Engineer: The target is an Hcp1 family type VI secretion system effector: MAFDMHLKFGSGDVEIKGASNHAKHKDQVPIIAWSWGTSNTGNLHTGAGYAAGGKANVKDISITKYVDSCSNALLNACCTGARVDSATLYVTNATGEQSDYVTIELSEGVMITSVSTGGSGGEDRLTENVTLHFGKFKYSFQPQDDKGKKQGGTKDFTFNMQEVKKS

The starting design is a nanobody: QVQLVESGGGLVQPGGSLRLSCAASGFTVSEHHMTWVRQAPGKGPEWIAVIYRLGTVERTDSTKGRFTISRDNAKNTLYLQMTSLKPEDTALYYCAKLKITDDGWRIAYRGPGTQVTVSS

Predicted complex (target, then binder):
């Protein structure tokens, strides 16, 4: 199964416009790769004398993209601390209905925490890695069958790291 | 409603000092990049100084260190301290909130400005 992946930046103190001409993701930032995760320290060894529960750790999102016209704005925002209000990562099936498979919505402020640019003399295009820090996320997953057709409703989870979660 | 209102301008003799103030409402000054710009009659705008969100400042060489940008986060106010004023400093001075672009900076929002006139 092939995916098209895009990062959409919201409004804020930096304009970030990508080069995508995708029908559903025009002007978004095409990305080659992404990684993200959360962890918890966990404590299953009560016999060790500790009763403290685990603590959630939400990593910055890391993306890889080709160097393009928005790279200067990303570097500037990283160096000067400019923020955008939100950003959304879209993972879209490249075939079938071309529907969103995974969506990660970042909100409550998004900062560019690193920009790492590199290249090789044998490569046709330069790439860069960009990391994003954020206050809140919503992870959404659309179940699909083996042919990429939607099955059932969207499943999601939301977590706000800047305030105590309210039930 | 975003609003920037400058004050503290006026007529001053050469060698004098002024402190310009820029009161902001509708947003928090310390969360953004803020700048002072001046525009003399018949000339284009001239950037004077910027204070970045994280607190670092930069200023133009053309004022030779006579002008200092600062902010008071408790009052949500931006300042420009001007000293050793010269007739060529005569201009409309305005504060602005900046936005980063591919080409550098643009003004996202500005105030109406306060007139500074340096004359004997």
């Amino acid at each position: 199964m092939a995916f098209d992946m895009h990062l959409k930046f919201g409004s804020g103190d930096v304009e970030i416009k990508g080069a995508s001409n995708h029908a559903k993701h025009k002007d978004q930032v095409p990305i080659i790769a992404w990684s993200w995760g959360t962890s918890n320290t966990g404590n299953l060894h009560t016999g060790a004398g500790y009763a403290a529960g685990g603590k959630a750790n939400v990593k910055d999102i890391s993306i890889t993209k080709y160097v393009d016209s928005c790279s200067n704005a990303l570097l500037n925002a990283c160096c000067t601390g400019a923020r955008v209000d939100s950003a959304t990562l879209y993972v879209t099936n490249a075939t079938g209905e071309q529907s969103d498979y995974v969506t990660i919505e970042l909100s409550e402020g998004v900062m560019i925490t690193s920009v790492s640019t590199g290249g090789s003399g044998g490569e046709d295009r330069l790439t860069e890695n960009v990391t994003l820090h954020f206050g809140k996320f919503k992870y959404s997953f659309q179940p699909q069958d083996d042919k990429g057709k939607k099955q059932g409703g969207t499943k999601d989870f939301t977590f706000n790291m800047q305030e105590v979660k309210k039930s | 409603q975003v609003q920037l209102v400058e004050s503290g301008g006026g007529l001053v003799q050469p060698g004098g000092s002024l402190r310009l103030s820029c009161a902001a409402s509708g947003f928090t000054v310390s969360e953004h990049h803020m700048t002072w710009v001046r525009q003399a009659p018949g000339k284009g705008p001239e950037w004077i100084a910027v204070i970045y969100r994280l607190g670092t400042v930069e200023r133009t060489d053309s004022t030779k260190g006579r002008f200092t940008i600062s902010r008071d986060n408790a009052k949500n106010t931006l300042y420009l301290q001007m000293t050793s004023l010269k007739p060529e400093d005569t201009a409309l001075y305005y504060c602005a909130k900046l936005k980063i672009t591919d080409d550098g900076w643009r003004i996202a929002y500005r105030g109406p400005g306060t007139q500074v006139t340096v004359s004997s």

How does it sit?

Analyst: All structures and outcomes here are model predictions, and experiments could show something different. Numbering is sequential along each chain, with no antibody scheme.

In CDR3, Ile100 forms backbone hydrogen bonds with target Asp13 and Glu15, while its side chain lies against target Val14 and the helical Ala73, Asn76 and Ala77. In CDR1, His32 and His33 hydrogen-bond to target Asp13 and Thr80, respectively. CDR2 covers target Thr80, Gly81 and Arg83.

Engineer: What does I100N do in CDR3?

Analyst: Predicted affinity is far lower, and the variant has no reliable pose. Asparagine puts a polar amide where isoleucine meets target Val14, Ala73 and Ala77, probably giving up its bonds to water for little in return. The starting design remains the reference, the best so far.

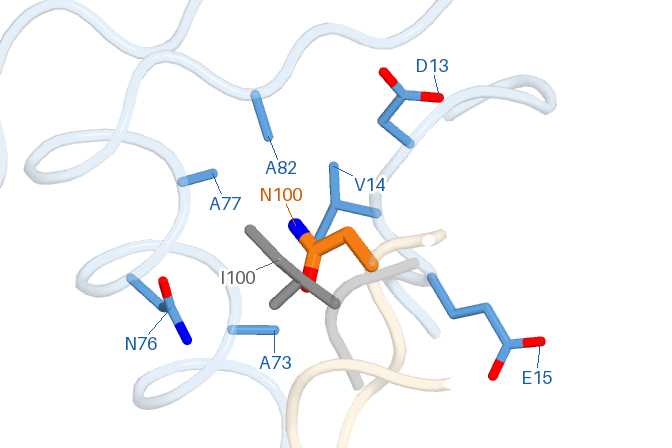
I100N is overlaid on the earlier pose, with the old side chain gray, the new one orange, and target residues including Val14, Ala73 and Ala77 blue. Here and below, any dashes link polar atoms that lie close in one sampled model; the text goes by what most predictions agree on, which may be fewer bonds.

Engineer: And I100V?

Analyst: This variant is expected to be a stronger binder and becomes the reference. Valine keeps the backbone bonds and the packing against target Val14, Ala73 and Asn76, trading Ala77 for Ala82. It is still hydrophobic and branched near the backbone, but one carbon smaller, which may fit more comfortably.

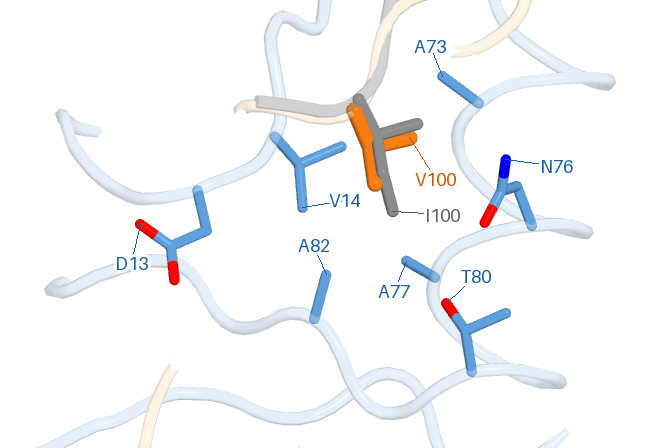
I100V is shown with target Val14, Ala73, Asn76, Ala77 and Ala82.

Engineer: What about H33N in CDR1?

Analyst: Predicted affinity is about the same, so the reference stays. Asparagine preserves the hydrogen bond to target Thr80 but loses the ring's packing against Thr80 and Ala82. Binder Arg53 gains a backbone bond to target Thr80, possibly offsetting that loss.

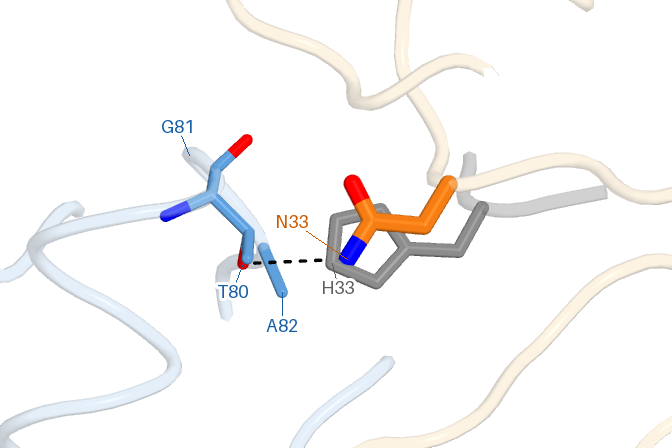
H33N is shown with target Thr80, Gly81 and Ala82.

Engineer: How does K99L fare in CDR3?

Analyst: The calculation has no real preference, and the edit is not kept. Leucine lies along target Asp13, Val14 and Glu15 as lysine does, while binder Val100 loses contact with target Ala73. Despite the acidic neighbors, a positive charge seems dispensable here.

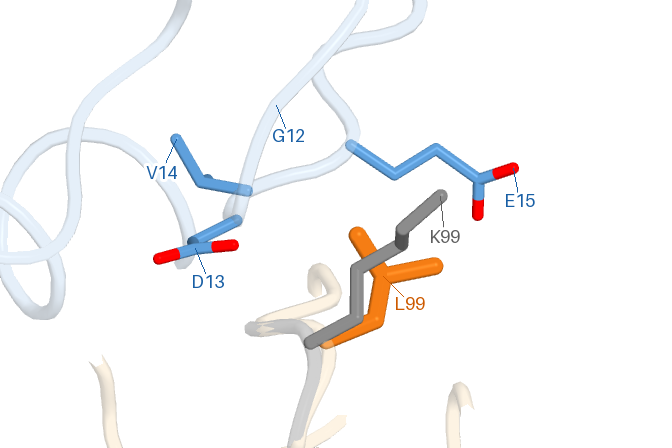
K99L is shown beside target Gly12 through Glu15.

Engineer: What happens with R53Y in CDR2?

Analyst: The variant is far less likely to bind, by the model, and is set aside. Arginine hydrogen-bonds to the backbone of target Gly81 and rests against target Arg83, despite their like charges. With tyrosine, no dependable pose emerges. Perhaps a rigid ring cannot reproduce arginine's flexible reach.

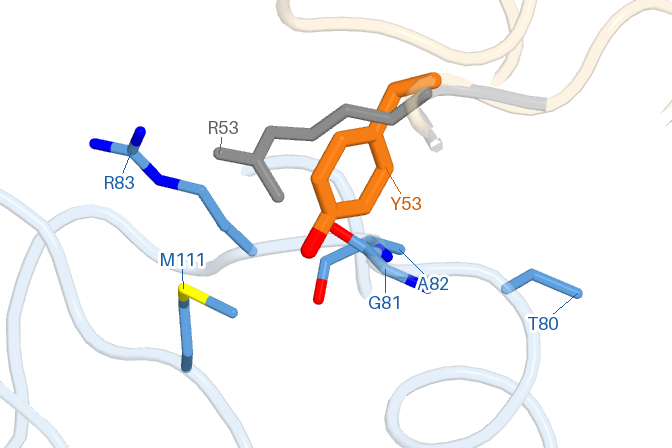
R53Y is overlaid on the earlier pose near target Gly81, Arg83 and Met111.

Engineer: What about L54M, L98F, V100I and T101D together?

Analyst: They are strongly disfavored by the calculation, which cannot place the variant with confidence. In the reference, binder Leu54 packs against target Thr80 and Gly81, while binder Leu98 and Thr101 only graze the target. Aspartate near target Glu15 could be repelled, and the return to isoleucine undoes an earlier gain, but the blame cannot be divided. None is kept.

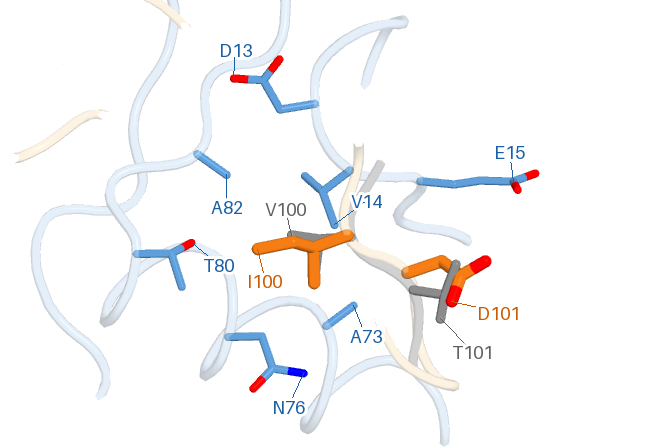
V100I and T101D are shown with target Val14, Glu15, Ala73 and Asn76.

Engineer: And E31A, Y52N, L54V and V100I?

Analyst: This is expected to be a much weaker binder, with no settled pose, so the reference holds. Binder Tyr52 and Leu54 both cover target Thr80, and smaller replacements might leave it exposed. Alanine also removes the binder's negative charge near target Arg83. Any of these, or the restored isoleucine, could contribute.

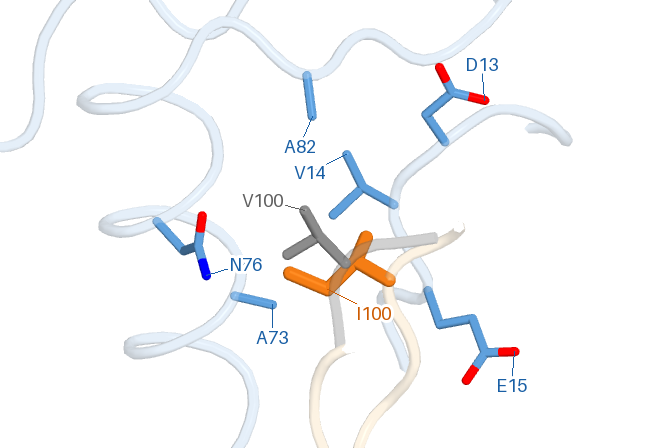
V100I is overlaid on the earlier pose near target Val14, Ala73, Asn76 and Ala82.

Engineer: What does R53Q do?

Analyst: Predicted affinity is much lower, and arginine stays. Glutamine is flexible and can donate hydrogen bonds, yet it gives no convincing pose either. Tyrosine's rigidity is therefore unlikely to be the whole explanation. The fit against target Gly81 and Arg83 may need arginine's length and flat guanidinium group.

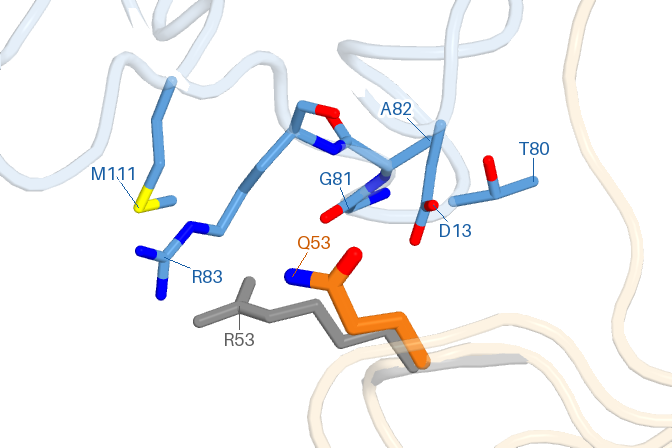
R53Q is overlaid on the earlier pose near target Thr80, Gly81 and Arg83.

Engineer: How about D102E in CDR3?

Analyst: It is about as likely to bind as the reference, by the model, and is not adopted. Aspartate only brushes target Ser69, Asn72 and Ala73. The longer glutamate packs against and hydrogen-bonds to Ser69, and its backbone bonds to Asn72. The contacts do not explain why this brings no gain.

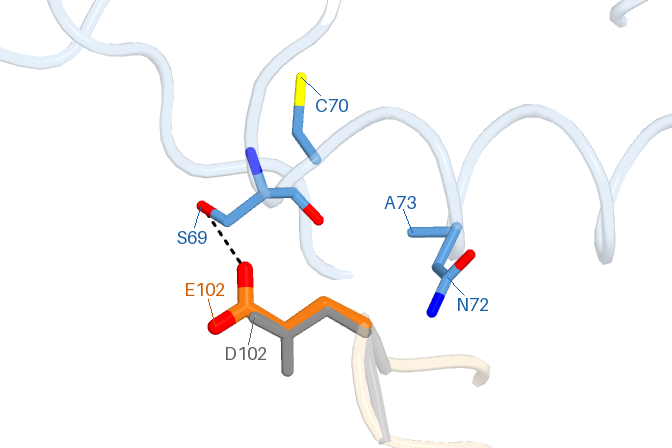
D102E is shown with target Ser69, Cys70, Asn72 and Ala73.

Engineer: What comes of H33N, R53Y, V100I and D103Y?

Analyst: The set is predicted to destabilize the complex greatly, leaving no trustworthy pose, and is dropped. Binder Asp103 has no steady target contact to lose. R53Y is the likeliest cause, since it does similar damage alone, though the others may add to it.

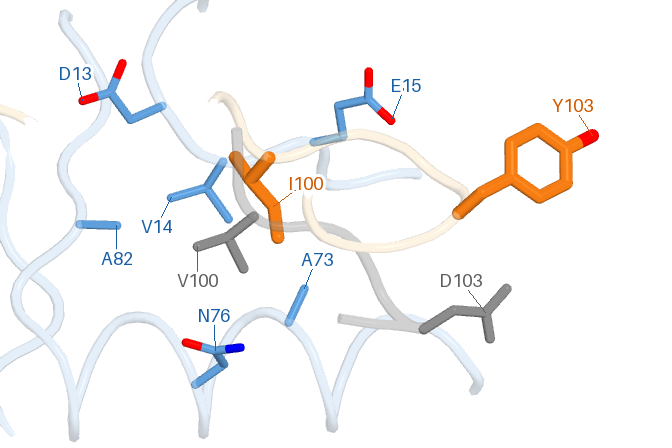
V100I and D103Y are overlaid on the earlier pose with target Val14, Glu15, Ala73 and Asn76.

Engineer: And H33N, L98I, K99L and W105N?

Analyst: Predicted affinity is higher, and all four edits enter the reference. In CDR3, Trp105 has no steady partner, whereas Asn105 hydrogen-bonds to target Asn76. Binder Asn33 keeps the bond to target Thr80, Leu99 keeps the loop packing, and Ile98 still only skims target Asp13.

Elsewhere, binder Lys97 gains a salt bridge to target Asp13, and binder Arg53 exchanges its bond to target Gly81 for a backbone bond to Thr80. Binder Arg106 loses its salt bridge to target Glu15, and binder Val100 leaves target Ala82. The new amide bond to the helix is a plausible contributor, but no variant isolates it.

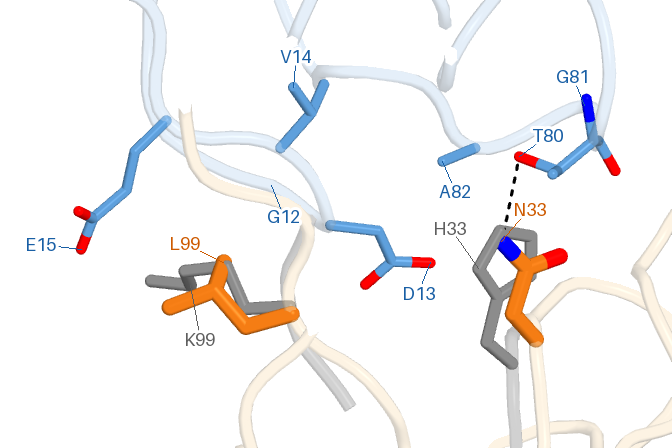
K99L and H33N are shown with target Gly12 through Glu15 and Thr80 through Ala82.

Engineer: What about R53K, L54V, L99N and V100N?

Analyst: By the model, this variant is far less likely to bind, and it is not kept. No pose is reliable. Amides replace the hydrophobic side chains against target Val14, while both CDR2 residues against target Gly81 shorten. Asparagine at binder position 100 is already strongly disfavored alone, so it is a reasonable suspect.

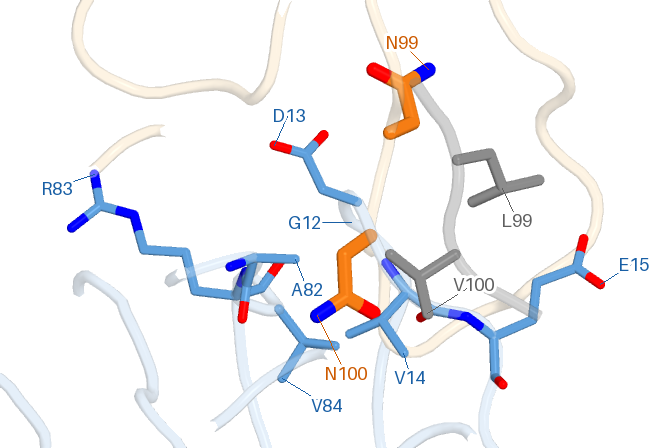
V100N and L99N are overlaid on the earlier pose near target Asp13, Val14, Glu15 and Ala82.

Engineer: How does H32G fare in CDR1?

Analyst: It is expected to be a weaker binder, so histidine stays. The ring packs against target Asp13 and hydrogen-bonds to it, whereas glycine hardly reaches it. Binder Val100 regains target Ala82, apparently too little to compensate.

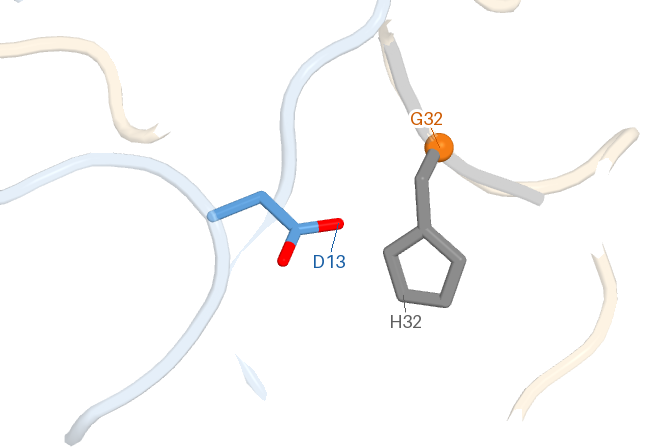
H32G is shown with target Asp13.

Engineer: What does the reversal L99K do?

Analyst: Predicted affinity is essentially unchanged, and leucine remains. Lysine packs against target Glu15 but not Asp13 or Val14, and binder Lys97 loses its salt bridge to target Asp13. As before, either side chain seems acceptable, even though the contacts shift.

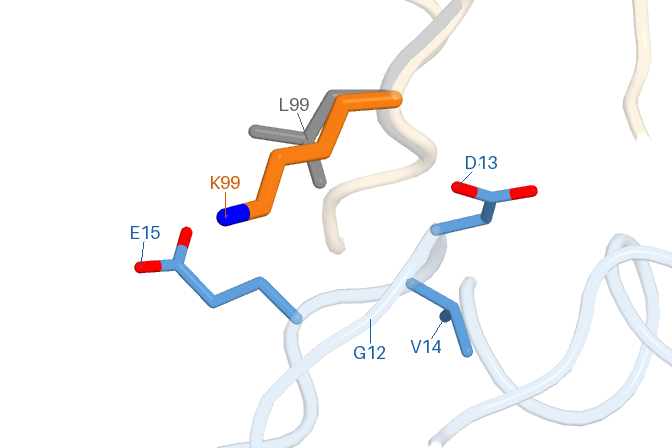
L99K is shown beside target Gly12 through Glu15.

Engineer: And I98L, L99K, V100I and D102S?

Analyst: The combination is disfavored by the calculation, so the reference stands. Binder Ser102 keeps the backbone bond to target Asn72 and Leu98 stays peripheral, but the salt bridge from binder Lys97 disappears. Isoleucine adds contact with target Ala77 and Ala82, which could reflect crowding. That fits the earlier preference for valine without proving the cause here.

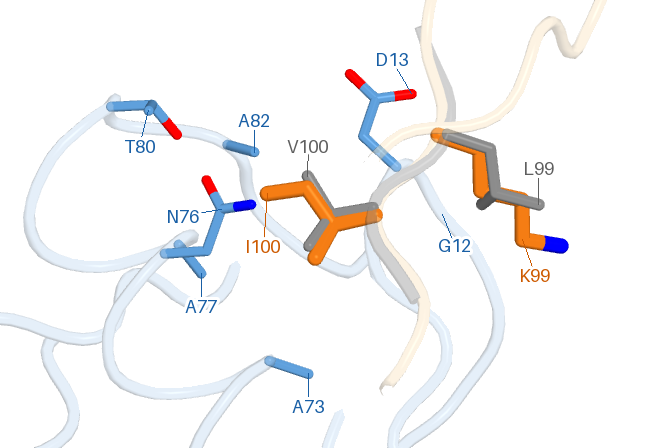
V100I and L99K are shown with target Asp13, Ala73, Asn76, Ala77 and Ala82.

Engineer: What happens with V100L?

Analyst: It is predicted to destabilize the complex severely, and valine is retained. The backbone bonds to target Asp13 and Glu15 survive, but leucine leaves target Ala73 and meets Thr80 and Ala82. It branches farther from the backbone than valine or isoleucine, so its bulk probably falls where the site accommodates it poorly.

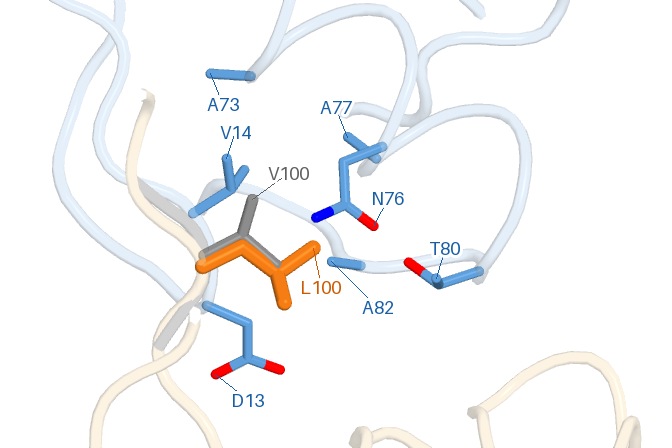
V100L is shown with target Val14, Ala73, Asn76, Thr80 and Ala82.

Engineer: How about D102N?

Analyst: This edit is favored by the calculation and joins the reference. Asparagine keeps the backbone bond to target Asn72, adds a hydrogen bond to the backbone of target Lys17, and packs against target Ser69 and Cys70. Binder Arg53 also recovers its bond to target Gly81. Unlike aspartate or glutamate, the neutral amide can donate hydrogen bonds, which may explain the preference.

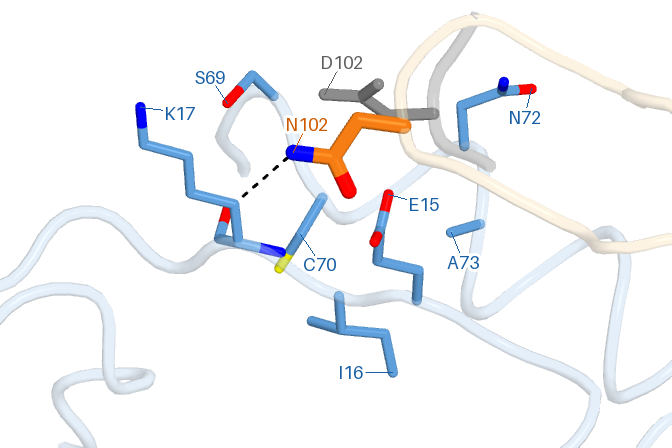
D102N is shown with target Lys17, Ser69, Cys70 and Asn72.

Engineer: Which design is best overall?

Analyst: It carries H33N, L98I, K99L, I100V, D102N and W105N: QVQLVESGGGLVQPGGSLRLSCAASGFTVSEHNMTWVRQAPGKGPEWIAVIYRLGTVERTDSTKGRFTISRDNAKNTLYLQMTSLKPEDTALYYCAKILVTNDGNRIAYRGPGTQVTVSS

Its predicted affinity is far higher than the starting design's, and its interface is modelled with confidence.

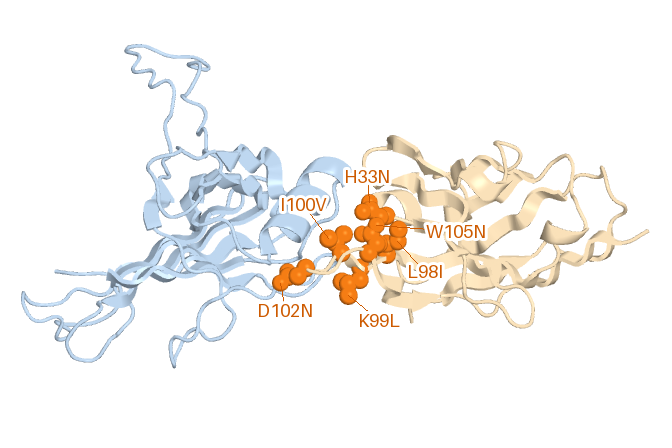
The whole final complex is shown with the target pale blue, the binder pale orange, and side chains that differ from the start as orange spheres.

Engineer: What does this target want from a binder?

Analyst: The predictions favor a CDR3 backbone paired with target Asp13 and Glu15, with a compact, hydrophobic valine at binder position 100 between target Val14 and the helix. They also favor binder His32 against target Asp13, binder Arg53 across target Gly81 and Arg83, and a short neutral amide at binder position 102 reaching the backbone of target Lys17.

The best design also surrounds target Thr80 with Asn33, Tyr52 and Leu54, bonds Asn105 to target Asn76, and pairs Glu31 with target Arg83 in a salt bridge, though their separate contributions are uncertain. Binder position 33 accepts histidine or asparagine, and 99 lysine or leucine. The calculations argue against asparagine or leucine at 100, less strongly isoleucine, and against tyrosine or glutamine at 53 and glycine at 32. Extra contacts alone do not ensure higher predicted affinity.